Side-chain swaps in a minibinder against a nuclear transport factor 2 family protein

This site asks a binder to cover aromatic and aliphatic side chains on a helix and neighbouring strands, while also accommodating the acids, amides and exposed backbone around them. The target is a nuclear transport factor 2 family protein from Bacteroidota, and the binder is a helical miniprotein of 71 residues. All structures and changes in binding described here are predictions, and none has been measured.

Target sequence: METQVKNQEVESFNEYTAIAEALQPYLDAARTGNGSGMRSVWFDHAHIVGSLDGNFINVDAQAFANFIDEVGGSPNVQARIVSIDYAGRAASARVEFLDWGGVRYTDFFVLYKQDGQWKISGKVYDSHDRN

Starting binder: MRPASLDNPDDLDEAEDILRKALRAGFPPDDAVHLASHMFWRRSAERSPASLERIQRAIREMLPRILAERQ

This is the structural model for those sequences.
Amino acid sequence: METQVKNQEVESFNEYTAIAEALQPYLDAARTGNGSGMRSVWFDHAHIVGSLDGNFINVDAQAFANFIDEVGGSPNVQARIVSIDYAGRAASARVEFLDWGGVRYTDFFVLYKQDGQWKISGKVYDSHDRN
Amino acid sequence: MRPASLDNPDDLDEAEDILRKALRAGFPPDDAVHLASHMFWRRSAERSPASLERIQRAIREMLPRILAERQ
């Protein structure tokens, strides 16, 4: 009984860590401009929906990665994973960005664990010019 | 640095460059216009809904020429 409770706590801790690690190449690309480095963390058909100051954006994740390769990163961007939630093979995460191209973003990710690996299925976001 | 203006050819060239990069990256034309417009608008002195619409119209007018070149 004691050993199984401790194993569940370790497994839960490891899953939060694994989900955070799956997000890291995306967070890194925001700083470095390495869009190529985040391609494998997305499912092939993953999609991004959101708003840039009221302008609707609806693009596939690979096009976004290509665009990051084209325009480069934001060296001073700050990113914080503010929450991670998971149940079985499904997860969500909220990330706050400060100074990504001068813009503050709130990104909501949904993830699925396929073959032992967490991958991003989609992102929905909004942008905030002034706090 | 001076605010971006639709009357400044250099600012329009920068917007066109972003538009071309987004299209090359695989953005649908409408999304590419929205992205380039946002980046221009954030640098402009007047950041109102009306000025954003004017910027979007100006950038959208670049599309026919750019799309024809990709053939």
């Amino acid at each position: 009984m004691e050993t199984q409770v401790k194993n569940q706590e370790v497994e839960s801790f490891n899953e939060y860590t694994a989900i955070a690690e799956a997000l890291q190449p995306y967070l890194d690309a925001a700083r470095t401009g390495n869009g190529s480095g985040m391609r494998s963390v997305w499912f092939d058909h993953a999609h991004i929906v959101g708003s840039l100051d009221g302008n609707f954006i609806n693009v596939d994740a690979q096009a976004f990665a290509n665009f990051i390769d084209e325009v480069g990163g934001s060296p001073n961007v700050q990113a914080r994973i503010v929450s991670i939630d998971y149940a079985g093979r499904a997860a969500s995460a909220r990330v706050e960005f400060l100074d990504w191209g001068g813009v503050r973003y709130t990104d909501f990710f949904v993830l699925y664990k396929q073959d032992g690996q967490w991958k991003i299925s989609g992102k929905v976001y909004d942008s905030h010019d002034r706090n | 640095m001076r605010p971006a203006s639709l009357d400044n050819p250099d600012d329009l060239d920068e917007a066109e460059d972003i538009l071309r990069k987004a299209l090359r990256a695989g953005f649908p034309p409408d999304d590419a216009v929205h992205l380039a417009s946002h980046m221009f608008w954030r640098r402009s002195a007047e950041r109102s809904p009306a000025s954003l619409e004017r910027i979007q119209r100006a950038i959208r007018e670049m599309l026919p020429r750019i799309l024809a070149e990709r053939q």

The binder's first helix lies against the target helix, and its second runs beside the strands. Residues belong to the binder unless marked as the target's. Each design is made from the running best, initially the starting binder, and compared with it.

The first swap, R47->T, replaces a loop arginine that has no lasting contact with the target. The design ranks higher and becomes the running best. T47 grazes target R130, W41 now packs and hydrogen bonds with that arginine, and L35 reaches target L52. Removing a positive charge may let target R130 approach.

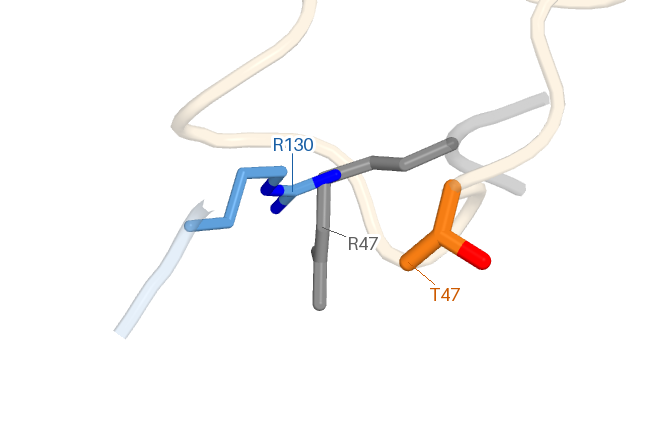
R47->T beside target R130, with the old side chain gray, the new one orange and target residues blue. Here and below, any dashes link polar atoms that lie close in one sampled model; the text follows the consensus of the predictions, so the two can differ.

F27->H changes the loop residue that rests on target V59, A63, F64 and F67. Predicted binding weakens sharply. No reliable pose emerges, probably because the smaller, polar imidazole covers this hydrophobic patch poorly.

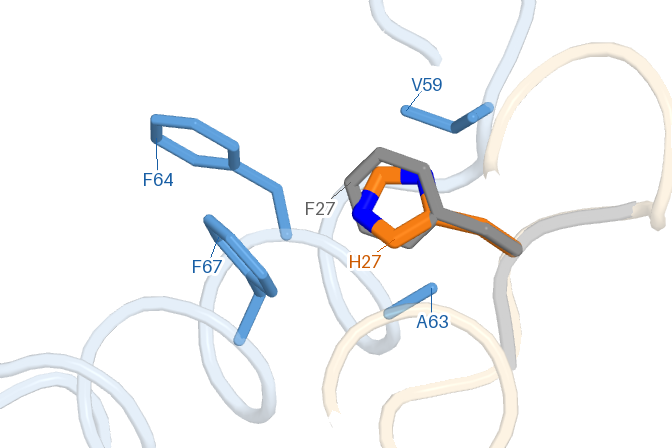
F27->H laid onto the earlier pose, with target V59, A63, F64 and F67.

Next door, P28->H replaces a proline that only brushes target N58 and V59. The design ranks lower. H28 finds no steady partner, and the proline's rigidity may have helped to position F27.

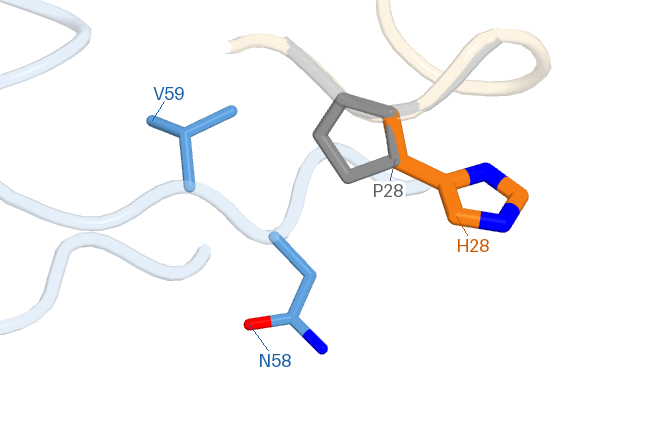
P28->H with target N58 and V59.

In the first helix, K21->Y exchanges a lysine lying against target E70. The modelled interface deteriorates greatly. Y21 still touches that glutamate, but L35 leaves target L52, and R42 shifts from target D53 and V103 to target G101. Losing a positive charge near an acid may contribute, as may displacement by the bulky ring.

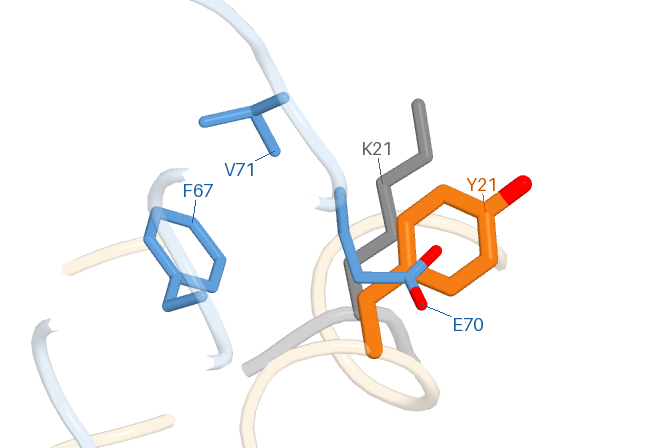
K21->Y with target F67, E70 and V71.

R24->E and P28->E together replace an arginine salt-bridged to target E70 and the proline near target N58 and V59. This design is predicted to bind more weakly. Neither glutamate holds a contact and, among other shifts, H34 loses its hydrogen bond to the backbone of target F56. Repulsion from target E70 is plausible, although losing the proline could also account for the result.

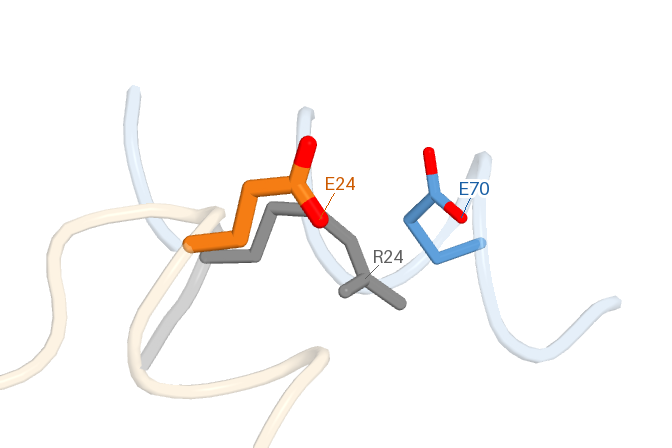
R24->E with target E70.

D31->L and L35->D fall in the second helix. D31 hydrogen bonds to the backbone of target N58 and touches target I57 and V59, while L35 meets target L52 and F67. The pair ranks far lower. The binder cannot be placed with confidence, perhaps because one swap removes a backbone hydrogen bond and the other pushes a charge against nonpolar surface.

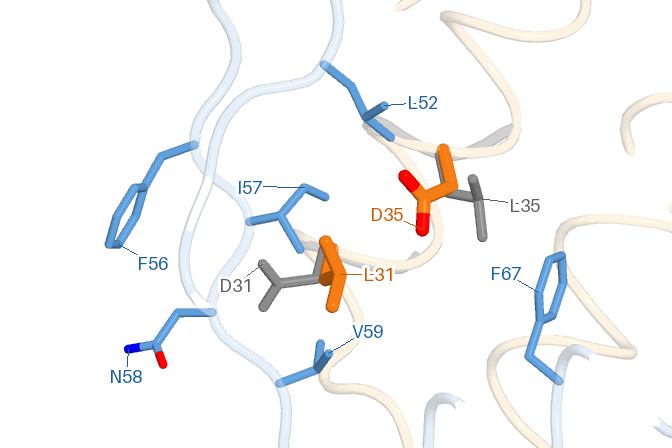
D31->L and L35->D laid onto the earlier pose, with target L52, F56 to V59, and F67.

R24->K alters the partner of target E70, and L52->F enlarges a third-helix leucine that skims target D53 and N55. The swaps are predicted to weaken binding. K24 keeps the salt bridge and F52 leans on target N55, so the contacts offer no clear explanation.

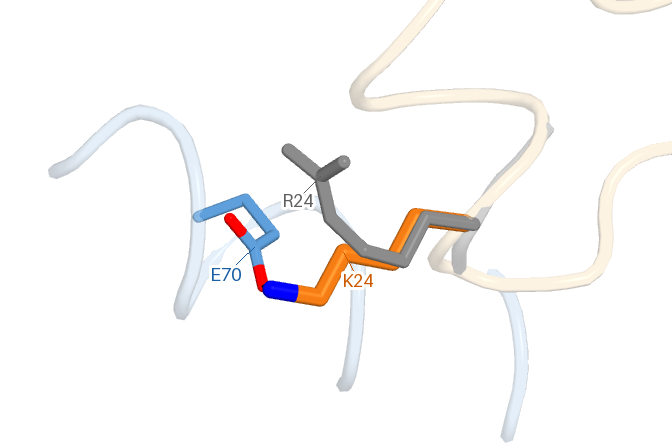
R24->K with target E70.

The next design combines R42->H with L52->N. R42, in the second helix, forms a salt bridge with target D53, touches target V103 and bonds to the backbone of target H128, while lying against the like-charged target R130. Binder L52 lightly touches target D53 and N55. The modelled interface improves, and both swaps are kept. H42 hydrogen bonds to target D53 and stays on target V103, N52 bonds to target D53 and N55, and M39 reaches target F67. Reduced repulsion and the added hydrogen bonds may each help.

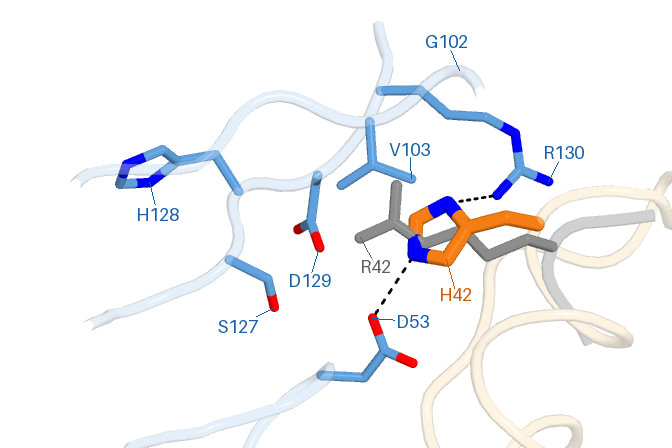
R42->H with target D53, G102, V103 and S127 to R130.

A22->K replaces a first-helix alanine set against target F67, and P28->T replaces the proline beside target N58 and V59. Much weaker binding is predicted. No dependable pose is found; a long, charged lysine probably fits badly against the aromatic ring, and the loop may also loosen.

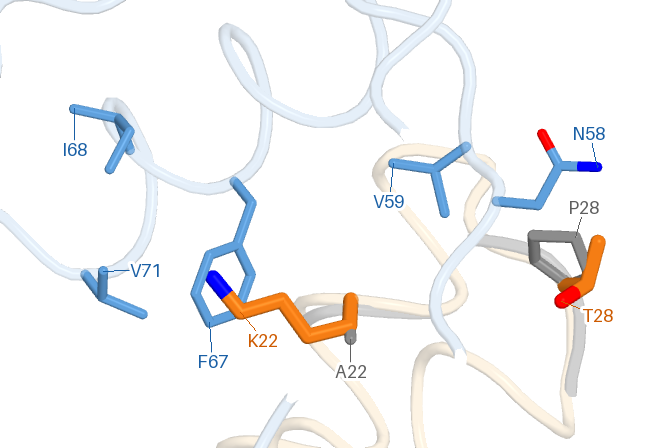
A22->K and P28->T laid onto the earlier pose, with target N58, V59, F67, I68 and V71.

A22->E and F27->W change two residues that touch target F67, with F27 also covering target V59, A63 and F64. The design ranks far lower. Its placement is uncertain, and either a buried carboxylate or an oversized indole could be responsible.

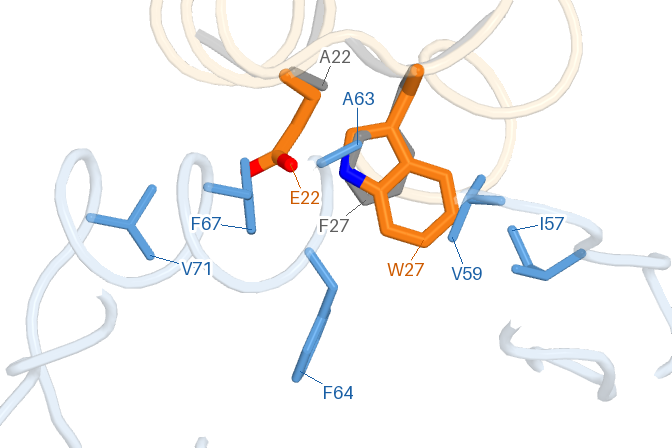
F27->W and A22->E laid onto the earlier pose, with target I57, V59, A63, F64, F67 and V71.

D31->L now comes alone, replacing the aspartate bonded to the backbone of target N58. It is predicted to weaken binding greatly. Again there is no trustworthy pose, so this swap is damaging even without L35->D. The likely reason is that leucine's side chain cannot accept a hydrogen bond from the strand.

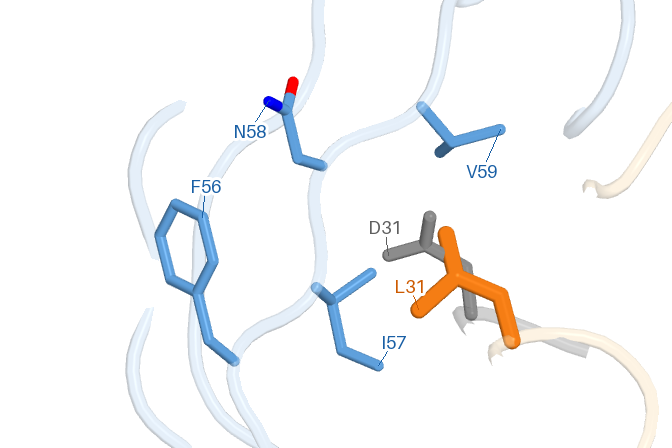
D31->L laid onto the earlier pose, with target F56, I57, N58 and V59.

D31->V changes the same aspartate, together with A25->K in the first helix. A25 nestles against target N66 and F67, with its backbone bonded to the asparagine. This combination ranks far lower and leaves the binding geometry unresolved. Valine presumably shares leucine's shortcoming, and lysine may crowd the target helix.

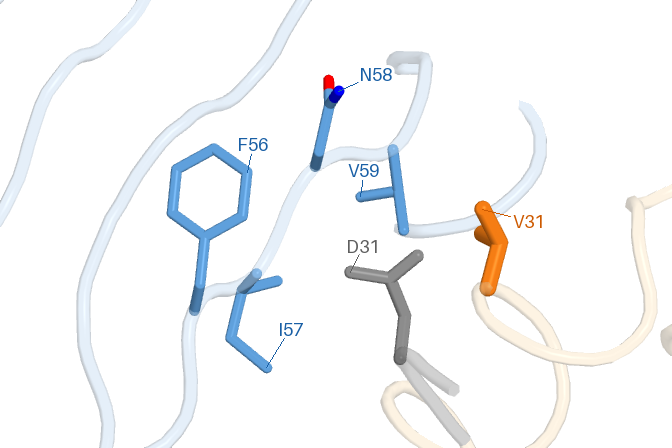
D31->V laid onto the earlier pose, with target F56, I57, N58 and V59.

S44->Q replaces a loop serine whose backbone bonds to target R130, while N52->S shortens the partner of target D53 and N55. The modelled interface deteriorates. Neither new residue keeps a steady contact, so lost hydrogen bonds at either position may be the cause.

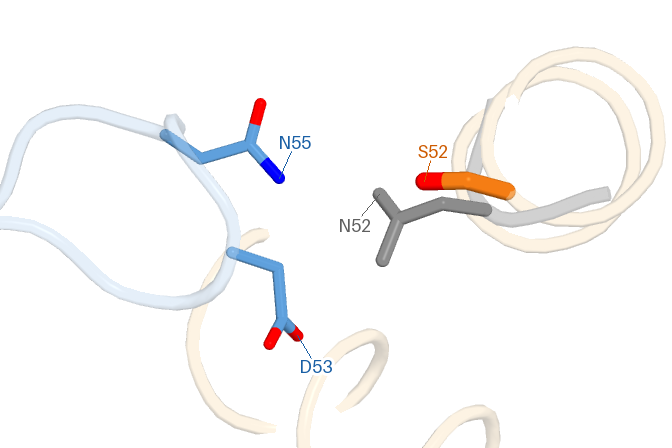
N52->S with target D53 and N55.

H34->F and W41->H both lie in the second helix. H34 touches target N55 and bonds to the backbone of target F56; W41 rests on target D53 and bonds through its backbone to target R130. The design ranks lower. F34 lies on target N55 and I57 without the backbone bond. H41 bonds to target D53, but H42 and N52 cease to, and H38 loses its bond to target Y105. Disruption of this polar network may outweigh the new packing.

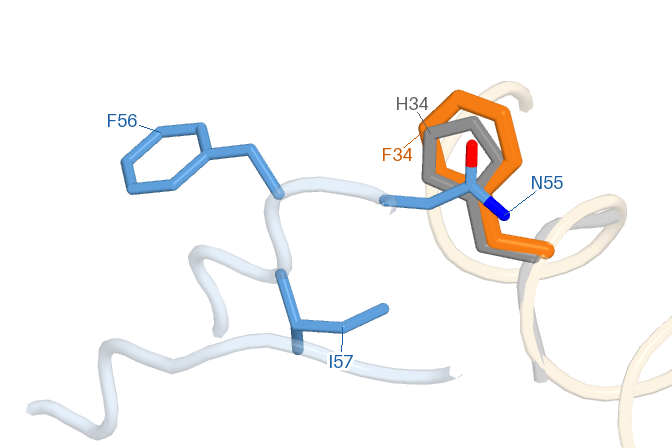
H34->F with target N55, F56 and I57.

A22->I enlarges the alanine on target F67, and N52->S again replaces the asparagine bonded to target D53 and N55. The design is predicted to bind far more weakly. I22 still touches target F67, but I18 no longer does, and S52 has no stable partner. The drop exceeds that of the other design carrying S52, which suggests that the branched isoleucine wedges the helices apart.

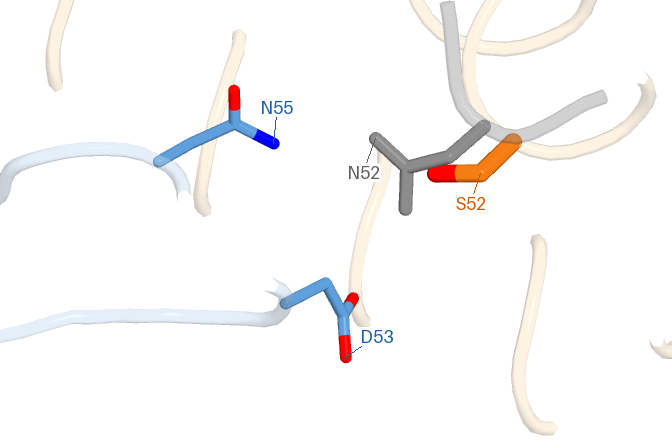
N52->S with target D53 and N55.

H34->Y and W41->E replace the histidine at target N55 and F56 and the tryptophan at target D53 and R130. Predicted binding weakens. Y34 covers target N55 and I57, while E41 keeps the backbone bond to target R130 but brings its charge close to target D53. Contacts made by L35, H38 and M39 are lost, possibly because the two acids repel.

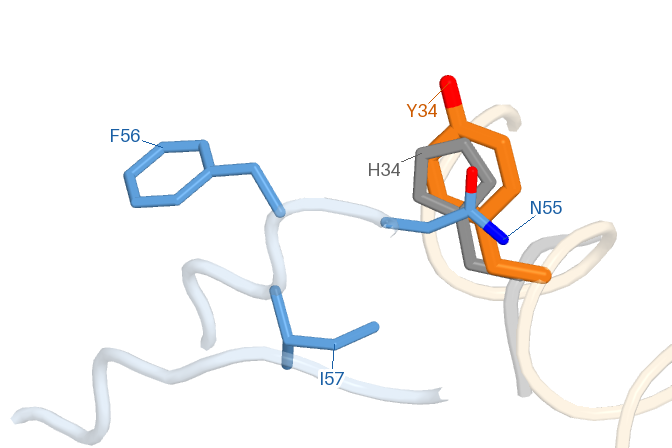
H34->Y with target N55, F56 and I57.

H34->Y is then paired with L35->A, changing the same histidine and the leucine that touches target L52 and F67. The design ranks higher, and both swaps are kept. Y34 lies on target N55 and I57, A35 still meets target F67, and M39 reaches target V71, although N52 loses its hydrogen bonds. The smaller alanine may let the helix settle while tyrosine covers more of the strand, but neither swap is tested alone.

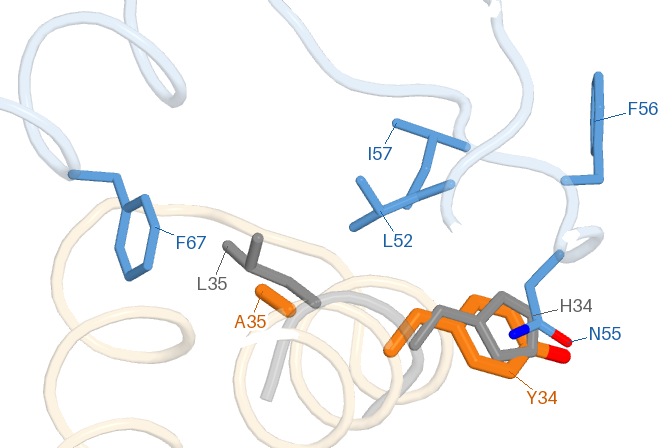
H34->Y and L35->A with target L52, N55, F56, I57 and F67.

This design is the best overall. It carries H34->Y, L35->A, R42->H, R47->T and L52->N, ranks far higher than the start, and has a confidently predicted interface.

Final binder: MRPASLDNPDDLDEAEDILRKALRAGFPPDDAVYAASHMFWHRSAETSPASNERIQRAIREMLPRILAERQ

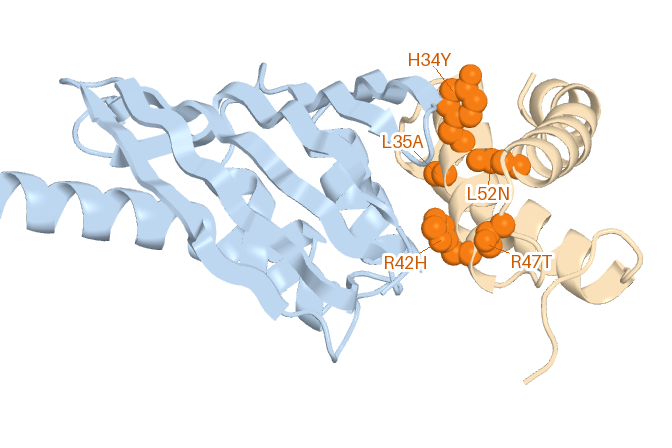
The final complex, with the target pale blue, the binder pale orange and side chains that differ from the start as orange spheres.

The predictions favor a close hydrophobic fit around target F67: phenylalanine at binder position 27, alanines at 22 and 25, and support from I18. Beside it they favor proline at 28 and aspartate at 31 to bond to the backbone of target N58, with positive K21 and R24 facing target E70. Tyrosine at 34 is favored when paired with alanine at 35. Around target D53 and R130, the preferred set is H38, W41, H42 and a small, neutral T47. Asparagine at 52 is favored together with H42, although its hydrogen bonds do not persist.

The predictions argue against histidine at 27 or 28, tyrosine at 21 and aliphatic residues at 31. On the less direct evidence of paired swaps, they also discourage bulk or charge at 22 and 25, and acids at 24, 35 and 41.